Biochemist: The target is a ribbon-helix-helix domain protein from Paenibacillaceae, the antitoxin component of a toxin-antitoxin system.

Target sequence: MSFDDLLKELQGQKSVQEDPDNISLEKLFNESFMRKHSSHSSFGDFVVKGNFQVETHEDIDNIPDELFDRHVSRETDFPDWKSMLEQAKADHAAAMK

Starting antibody Fv, with heavy chain (HC) and light chain (LC) each numbered straight through: VH: EVQLVESGGGLVKPGGSLRLSCAASGFTFSKDYMHWVRQAPGKGLEWVSSISYDGGYTYYADSVKGRFTISRDNSGNSLFLQMNSLRVEDTAVYYCAREGYLIVDGQNTIALDNWGQGTLVTVSS VL: QSVLTQTPSASGTPGQRVTISCSGSRSNIGKRYVYWFQQFPGAAPQLLIYRNNERPSGVPARFSGSKSDTSASLAISGLRSEDEAHYYCAALDRSIKGYVFGGGTKVTVL

Folding the sequences together gives this model.
């Protein structure tokens, strides 16, 4: 293995897995998604309805699971945050094709 | 005033069926998750089943899956538990409980804040 | 067999402090709010503590809750004869997707 081959391997990892936590909430939960699954036109409006202050994924991780899950269940056609997030990730991945 | 009143309990033989009802008043029933919790004589509390505010999602303890069905009628402010294939170990007082969802001092919270008086189910030969 | 483990009994004389422990796991107490319920003989449970350490209106300040990691405690300071009851801890559990309860603690006032 040449030094150049080694450098290419280190610089460009073969299996760079897309990190869902790097996709912004606004990009995942676009207007189309929010109107399809809720009465809200934006993720921001959805969050404000529940009196949450959320801009990032970490902000949601700091909310007790049961509170945010109940908000999701009340305001969308999903049972919990996990289901909502998984659907948004799937829709985003499909749209990138 | 929040009130929850269970009914439909009674004596039934193993393998039989009962349908419990819980009449709700004093709050917006259609906005809250509702639960059934039971207590065998002389024993502790055991969660049985839950239902989402609109009835779209239901949850069951493993001990009752496939035998019990939770449902609600939001226009009639009523919660139900259909219990089939009853066993002696299902003998208990069955409570309905409200999971209140509210914002207190700018912070969200939930709690099983209101319980009915319970209805006794006895499964015996 | 309860999912949450509680001490089965506790006792004290009037004026003493009594502490009840509740042990759970990462799937419940470690990630979720702890609730406590008081139950008098022949009566339905009543909410005593929510959000780990908050009291509903009408619950005296001598009742206090705390949580650390996957365990919780209920303390009764200034024990009174009317505190003689069963006490249950509870939390939502992520795996079961429902509430889990402790086995209960009978508090006796001597």
């Amino acid at each position: 293995m040449s030094f150049d081959d080694l450098l290419k391997e280190l610089q460009g990892q073969k299996s760079v897995q897309e990190d869902p936590d790097n996709i912004s909430l606004e990009k995942l939960f676009n207007e189309s998604f929010m109107r399809k699954h809720s009465s809200h036109s934006s993720f921001g409006d959805f969050v404000v309805k529940g009196n949450f202050q959320v801009e990032t994924h970490e902000d949601i991780d700091n909310i007790p699971d049961e509170l945010f899950d109940r908000h999701v269940s009340r305001e969308t056609d999903f049972p919990d945050w996990k289901s909502m997030l998984e659907q948004a990730k799937a829709d985003h991945a499909a749209a990138m094709k | 005033e929040v009130q929850l009143v269970e009914s439909g309990g009674g004596l039934v033989k193993p393998g039989g069926s009962l349908r419990l009802s819980c009449a709700a008043s004093g709050f917006t029933f259609s906005k809250d998750y509702m639960h059934w919790v039971r207590q065998a004589p002389g024993k502790g509390l055991e969660w049985v089943s839950s239902i989402s505010y609109d009835g779209g999602y239901t949850y069951y303890a493993d001990s009752v899956k496939g035998r019990f069905t939770i449902s609600r009628d939001n226009s009639g402010n009523s919660l139900f538990l259909q219990m089939n294939s009853l066993r002696v170990e299902d003998t208990a007082v069955y409570y309905c409980a409200r999971e209140g969802y509210l914002i207190v001092d700018g912070q969200n919270t939930i709690a099983l804040d209101n319980w009915g008086q319970g209805t006794l189910v006895t499964v015996s030969s | 067999q309860s999912v949450l483990t509680q001490t089965p009994s506790a006792s004290g004389t009037p004026g003493q402090r009594v502490t009840i422990s509740c042990s759970g796991s990462r799937s419940n107490i470690g990630k979720r709010y702890v609730y406590w319920f008081q139950q008098f003989p022949g009566a339905a449970p009543q909410l005593l503590i929510y959000r780990n350490n908050e009291r509903p209106s009408g619950v005296p300040a001598r009742f206090s809750g705390s949580k650390s990691d996957t365990s919780a405690s209920l303390a009764i300071s200034g024990l009174r004869s009317e505190d003689e009851a069963h006490y249950y801890c509870a939390a939502l559990d992520r795996s079961i997707k429902g509430y889990v309860f402790g086995g209960g603690t009978k508090v006796t006032v001597l």

Structural biologist: Everything we discuss is computed, not measured: the complexes are predicted structures, and each verdict on binding comes from how the predicted interface scores.

Biochemist: The first step makes two heavy-chain changes, Tyr53Asp in CDR-H2 and Ile110His in CDR-H3. Tyr53 packs against target Ser73 and Arg74 and hydrogen-bonds to their backbone. Ile110 packs on target Glu66, Leu67 and Arg70. How does the pair fare?

Structural biologist: Together they are computed to be unfavorable, so the starting design stays the running best. The model finds no reliable placement for either new side chain. One plausible reason is that polar His suits the surface around Leu67 less well than nonpolar Ile.

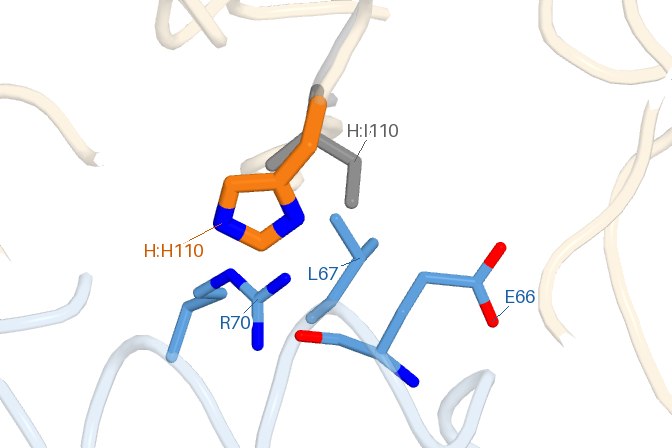
HC Ile110His laid onto the earlier design's pose, with the old side chain gray, the new one orange and target Glu66, Leu67 and Arg70 blue. Here and below, any dashes link polar atoms that lie close in one sampled model; some don't hold up in repeat predictions, and the text doesn't count them.

Biochemist: Next come HC Ile103Thr and HC Asn108Gln, both in CDR-H3. Ile103 only grazes target Asn51, while the Asn108 side chain hydrogen-bonds to the backbone of target Gly50. Does a longer amide work at 108?

Structural biologist: This step, too, is computed to be unfavorable, and the running best is unchanged. Neither residue is placed with confidence. Gln keeps the amide but is longer, so it may not recover the bond to Gly50; the Thr change could also contribute.

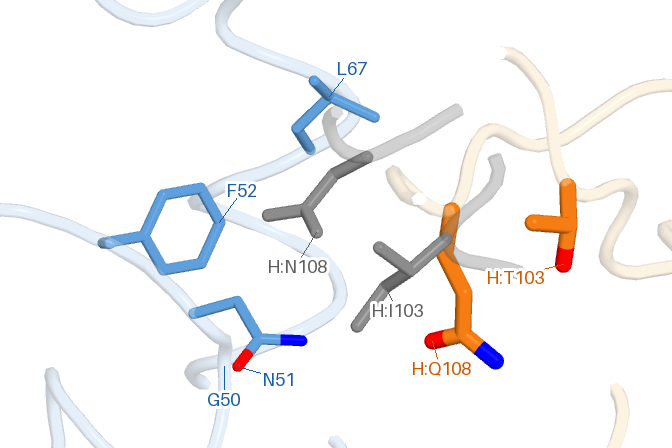
HC Asn108Gln and HC Ile103Thr, with target Gly50, Asn51, Phe52 and Leu67.

Biochemist: Now three heavy-chain changes at once: Tyr53Val and Tyr57Phe in CDR-H2, and Asn108Gly in CDR-H3. Tyr53 and Asn108 have the contacts already described. Tyr57 packs on target Phe78 and Pro79, and its side chain hydrogen-bonds to the backbone of Asp77.

Structural biologist: The trio is computed to be unfavorable, and we stay with the starting design. No dependable pose emerges at the three sites. Phe57 and Gly108 both lack the polar group that made a hydrogen bond, which may be part of the cost, though the step can't divide the blame.

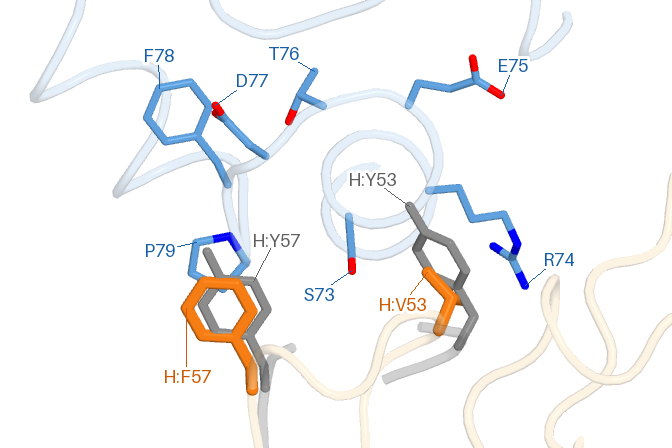
HC Tyr57Phe and HC Tyr53Val, with target Ser73, Arg74, Glu75, Thr76, Asp77, Phe78 and Pro79.

Biochemist: What about HC Tyr33Asn in CDR-H1 with HC Thr109Ile in CDR-H3? Tyr33 packs on target Arg70 and Ser73 and hydrogen-bonds to Ser73. Thr109 makes only slight contact with target Leu67.

Structural biologist: That combination is computed to be unfavorable as well, and it is not carried forward. The new contacts can't be read confidently. Asn is polar but small and has no aromatic ring to lay against Arg70, a likely weakness.

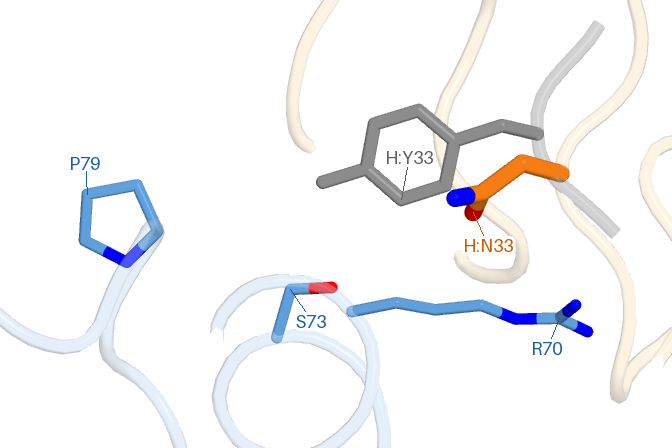
HC Tyr33Asn, with target Arg70, Ser73 and Pro79.

Biochemist: The next step joins HC Asp105Gly and HC Ile110Pro, in CDR-H3, to LC Arg32Gln in CDR-L1. Asp105 has no lasting contact. Ile110 packs as before, and Arg32 forms salt bridges with target Asp65 and Glu66.

Structural biologist: Here the three changes are computed to be favorable, and all become part of the running best. Gln32 hydrogen-bonds to Asp65, both side chain and backbone, and packs on it. Pro110 now packs only on Glu66, and Gly105 just brushes Asn51. Gln probably works because it stays polar beside Asp65. The binder also shifts: LC Lys31 gains a salt bridge with target Asp61, while HC Asn108 loses its bond to Gly50. No single change can claim the gain.

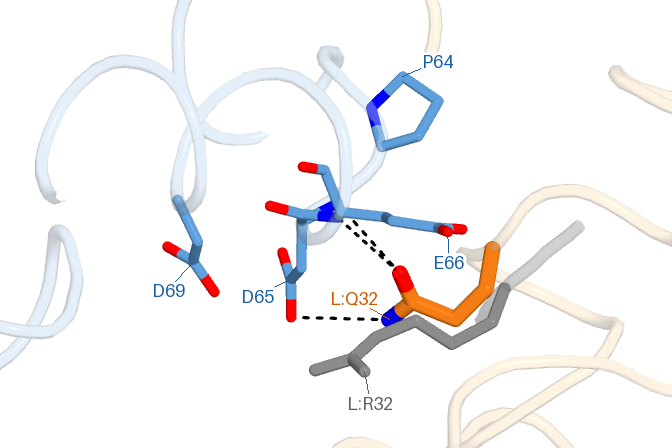
LC Arg32Gln, with target Pro64, Asp65, Glu66 and Asp69.

Biochemist: On that new base, the step combines HC Asn108Ser in CDR-H3, LC Tyr35Phe in CDR-L1 and LC Tyr99His in CDR-L3. Asn108 now only skims target Leu67 and Arg74. Tyr35 and Tyr99 each pack on target Glu66 and hydrogen-bond to it.

Structural biologist: The result is computed to be strongly unfavorable, leaving the running best in place. None of the replacements gets a trustworthy pose. Phe35 keeps a ring but has no hydroxyl to bond with Glu66, a probable loss; the other two changes may add to it.

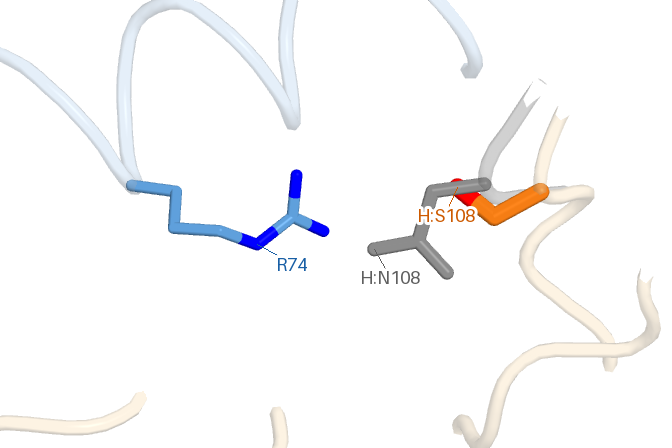
HC Asn108Ser laid onto the earlier design's pose, with target Arg74.

Biochemist: A single change follows: LC Tyr33Phe in CDR-L1. Tyr33 packs on target Pro64 and Leu67. Does its hydroxyl matter?

Structural biologist: Apparently not: the change is computed to be favorable, and Phe33 joins the running best. It packs on Pro64, Glu66 and Leu67, and its backbone hydrogen-bonds to Glu66. A less polar ring likely suits Pro64 and Leu67. The salt bridge from LC Lys31 to Asp61 disappears, yet the prediction still improves.

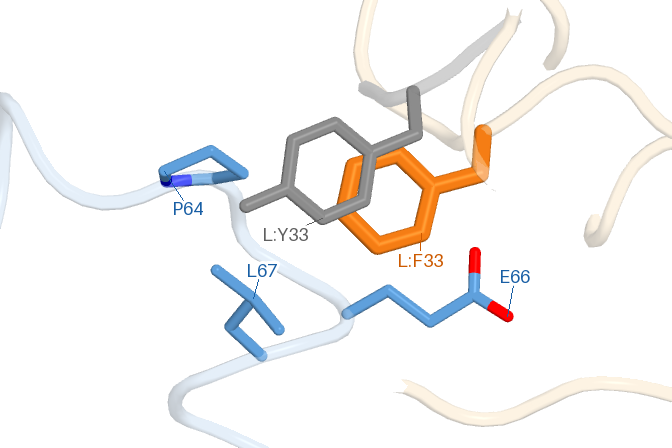
LC Tyr33Phe, with target Pro64, Glu66 and Leu67.

Biochemist: Next are HC Tyr57Phe in CDR-H2, HC Gln107Met in CDR-H3 and LC Tyr35Lys in CDR-L1. Tyr57 still packs on target Phe78 and Pro79 and bonds to the Asp77 backbone. Gln107 packs on target Phe52, and Tyr35 holds Glu66 as before.

Structural biologist: As a set they are computed to be unfavorable, so none is kept. Phe57 retains its packing but not its hydrogen bond. Met107 packs on Asn51 and Phe52, and Lys35 forms a salt bridge with Glu66. That opposite charge may not make up for the lost aromatic packing, but the changes aren't separated.

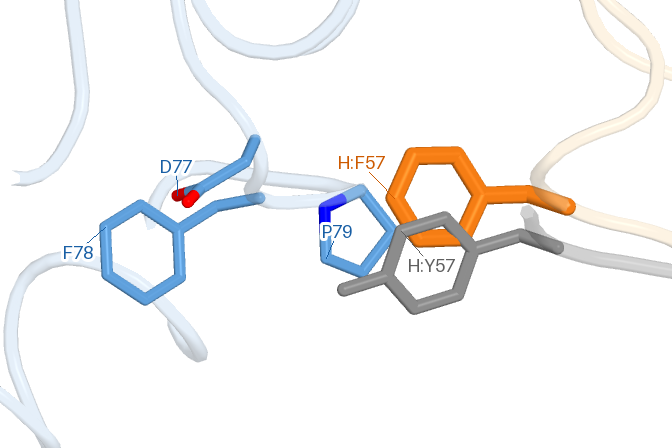
HC Tyr57Phe, with target Asp77, Phe78 and Pro79.

Biochemist: Then HC Tyr53Thr in CDR-H2 is paired with LC Leu92Arg in CDR-L3. Tyr53 packs on target Ser73 and Arg74; Leu92 packs on target Glu66.

Structural biologist: The pair is computed to be neutral, and the running best stands. Thr53 has no stable contact with the target. Arg92 packs on Glu66 but also sits near Arg70, so attraction to one and repulsion from the other may roughly cancel.

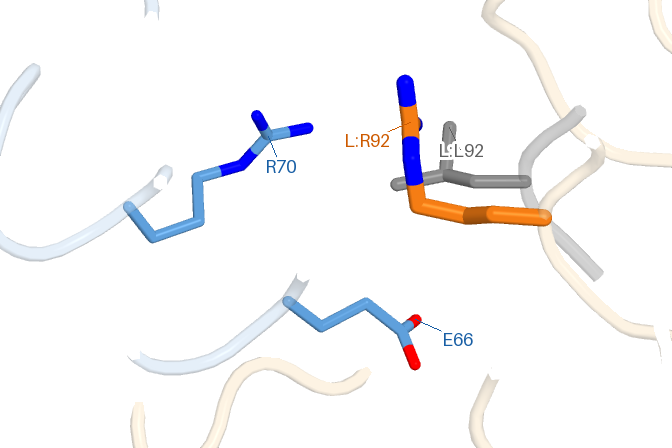
LC Leu92Arg, with target Glu66 and Arg70.

Biochemist: LC Tyr35Ala in CDR-L1 comes alone. How much rests on Tyr35's packing and hydrogen bond to target Glu66?

Structural biologist: A great deal, by this prediction: the change is computed to be strongly unfavorable and is dropped. The model has no firm pose for Ala35. Ala offers neither a ring nor a hydrogen bond, which probably explains the drop.

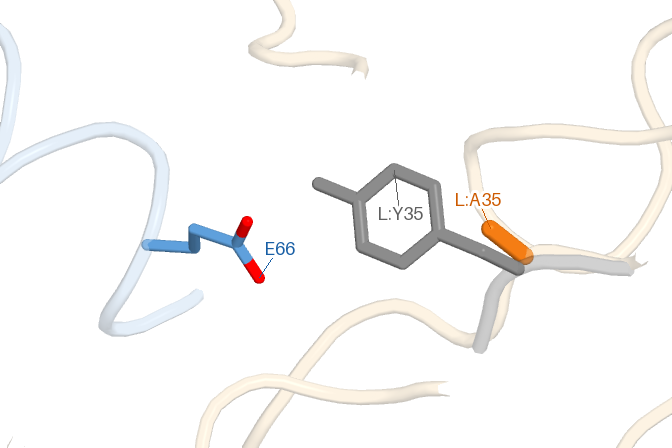
LC Tyr35Ala laid onto the earlier design's pose, with target Glu66.

Biochemist: Another lone change is LC Gln32Tyr in CDR-L1. In the running best, Gln32 has only light contact with target Asp65 and Glu66.

Structural biologist: Tyr32 is computed to be strongly unfavorable, and Gln32 remains. Oddly, Tyr32 packs more fully on both acids, and LC Lys31 gains a salt bridge with Asp65. LC Arg94, however, loses its own salt bridge there. The contacts alone don't fully explain so large a drop.

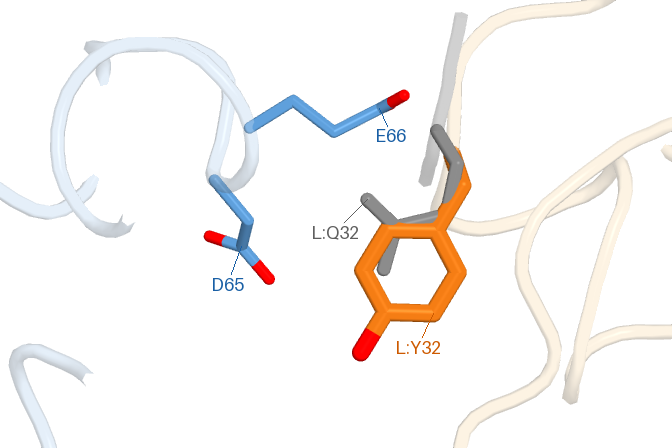
LC Gln32Tyr, with target Asp65 and Glu66.

Biochemist: Now HC Tyr53Phe in CDR-H2, LC Phe33Glu in CDR-L1 and LC Arg94Tyr in CDR-L3. Tyr53 packs on target Ser73 and Arg74, Phe33 on Pro64, Glu66 and Leu67, and Arg94 forms a salt bridge with Asp65.

Structural biologist: This trio is computed to be strongly unfavorable, and the running best holds. No new contact can be assigned reliably. Glu33 brings negative charge toward Glu66 while Arg94's positive charge is removed, a poor match for an acidic patch, though the shares are unknown.

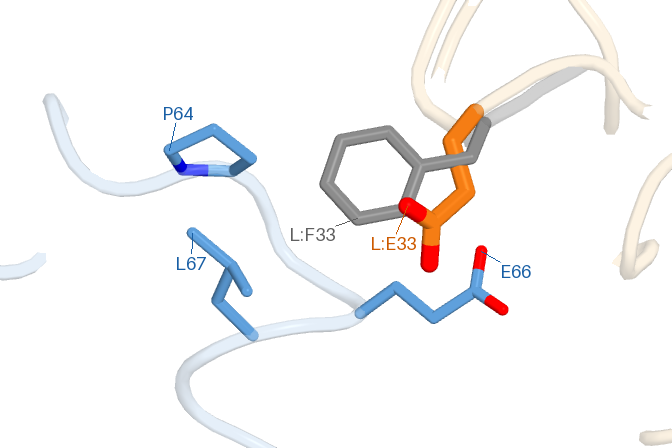
LC Phe33Glu laid onto the earlier design's pose, with target Pro64, Glu66 and Leu67.

Biochemist: HC Tyr57Phe returns, this time with HC Gln107Lys in CDR-H3 and LC Leu92Ile in CDR-L3. Their old contacts are Phe78, Pro79 and the Asp77 backbone for Tyr57, Phe52 for Gln107, and Glu66 for Leu92, all on the target.

Structural biologist: The combination is computed to be strongly unfavorable and goes no further. The model is unsure of all three new side chains. Phe57 again lacks the hydroxyl for a hydrogen bond, a possible contributor, but nothing here singles it out.

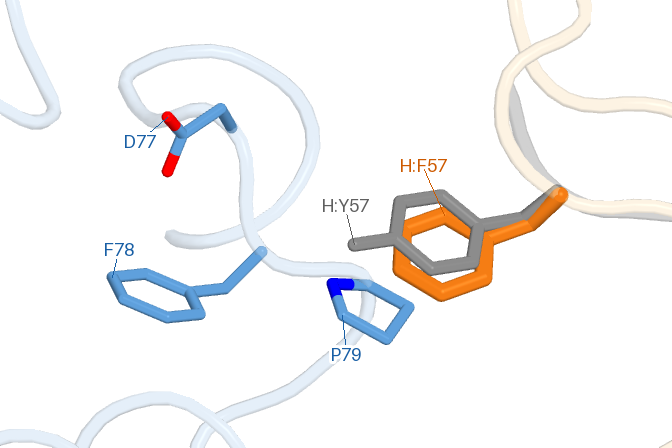
HC Tyr57Phe laid onto the earlier design's pose, with target Asp77, Phe78 and Pro79.

Biochemist: HC Tyr101Glu in CDR-H3 is tried with LC Leu92Tyr in CDR-L3. Tyr101 packs on target Arg70 and Arg74, and Leu92 on Glu66.

Structural biologist: Together these are computed to be favorable, and both enter the running best. Glu101 forms a salt bridge with Arg74, while Tyr92 packs on Asp65 and Glu66. Opposite charge at one site and a larger aromatic surface at the other are likely reasons, but their shares can't be told apart. HC Tyr57 loses its bond to Asp77 in this model.

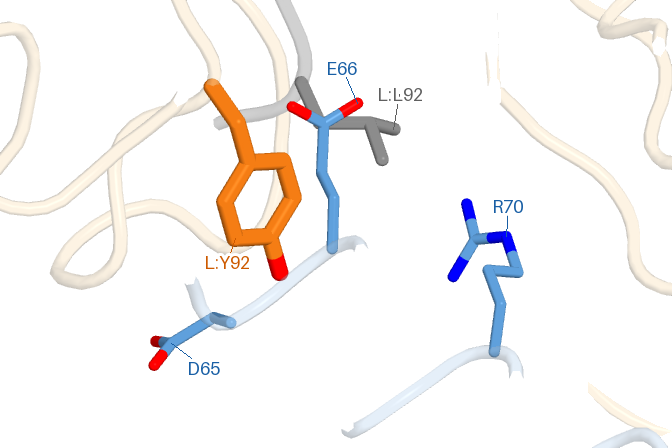
LC Leu92Tyr, with target Asp65, Glu66 and Arg70.

Biochemist: HC Gly56Lys in CDR-H2 is next. Gly56 has no settled contact. Can a long, charged side chain find one?

Structural biologist: It doesn't, and the change is computed to be neutral, so Gly56 stays. LC Lys31 and LC Arg94 gain salt bridges with target Asp61, but the prediction is no better for them. Lys56 itself probably points at too little to matter.

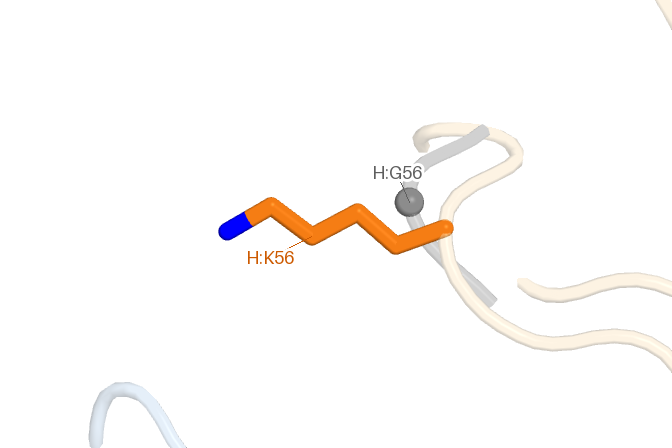
HC Gly56Lys, with no target residue close enough to be drawn.

Biochemist: Now HC Asp54Asn and HC Tyr59Lys in CDR-H2, with HC Asn108Phe in CDR-H3. Asp54 touches nothing consistently, Tyr59 merely grazes target Pro79, and Asn108 packs on Arg74.

Structural biologist: The three are computed to be favorable and are carried forward. Phe108 still packs on Arg74, where its larger aromatic surface may help. Asn54 and Lys59 make no steady contact. LC Lys31 regains a salt bridge with Asp61, and LC Arg94 bonds to the Asp61 backbone. The gain belongs to the set.

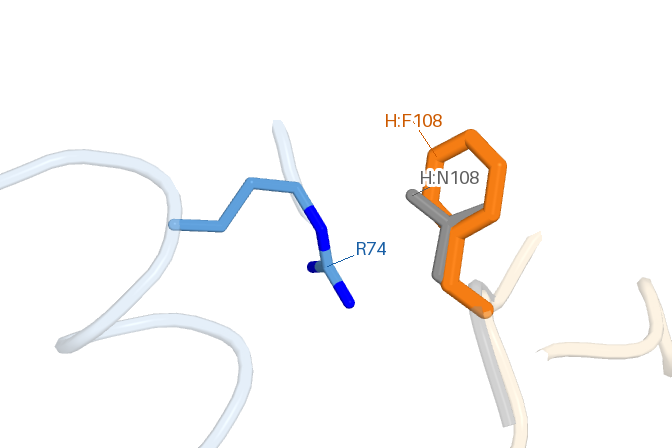
HC Asn108Phe, with target Arg74.

Biochemist: Which design is the overall best?

Structural biologist: This one, computed to be far more favorable than the start, with moderate confidence in its predicted interface.

Final design: VH: EVQLVESGGGLVKPGGSLRLSCAASGFTFSKDYMHWVRQAPGKGLEWVSSISYNGGYTKYADSVKGRFTISRDNSGNSLFLQMNSLRVEDTAVYYCAREGELIVGGQFTPALDNWGQGTLVTVSS VL: QSVLTQTPSASGTPGQRVTISCSGSRSNIGKQFVYWFQQFPGAAPQLLIYRNNERPSGVPARFSGSKSDTSASLAISGLRSEDEAHYYCAAYDRSIKGYVFGGGTKVTVL

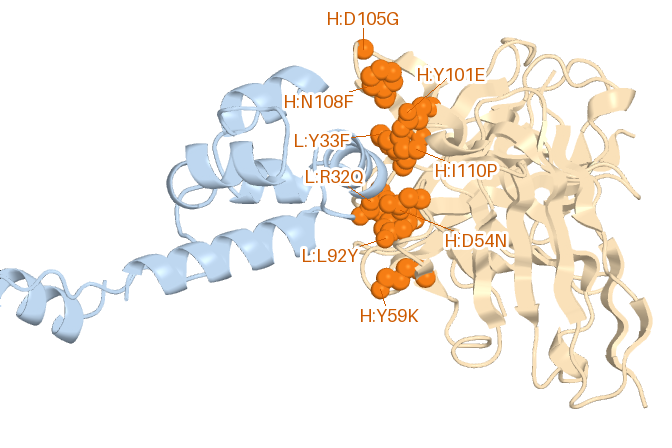
The whole final complex, with the target pale blue, the binder pale orange and the side chains that differ from the start as orange spheres.

Biochemist: So what does this target want from a binder?

Structural biologist: The predictions favor a light chain that matches the acidic stretch around Asp61, Asp65 and Glu66. The clearest lessons come from single changes: keep Tyr at LC 35, a nonpolar ring at LC 33, and Gln rather than Tyr at LC 32. Positive LC Lys31 and LC Arg94 suit the acids, and LC Tyr99 bonds to Glu66. Tyr at LC 92 looks promising, though it arrives with another change.

Biochemist: And the heavy chain?

Structural biologist: It faces target Arg70 and Arg74, where acidic HC Glu99 and HC Glu101 form salt bridges. Aromatic HC Tyr33 and HC Phe108 add packing, and HC Pro110 covers Glu66 and Leu67. Keeping Tyr at HC 57 seems prudent, since Phe appears only in losing combinations. HC 53 looks more tolerant, as Thr there is part of a neutral pair, and HC 56 offers little to gain. Above all, the predictions advise against stripping the ring from LC 35. Placing negative charge at LC 33 also looks risky, though that was never tested alone.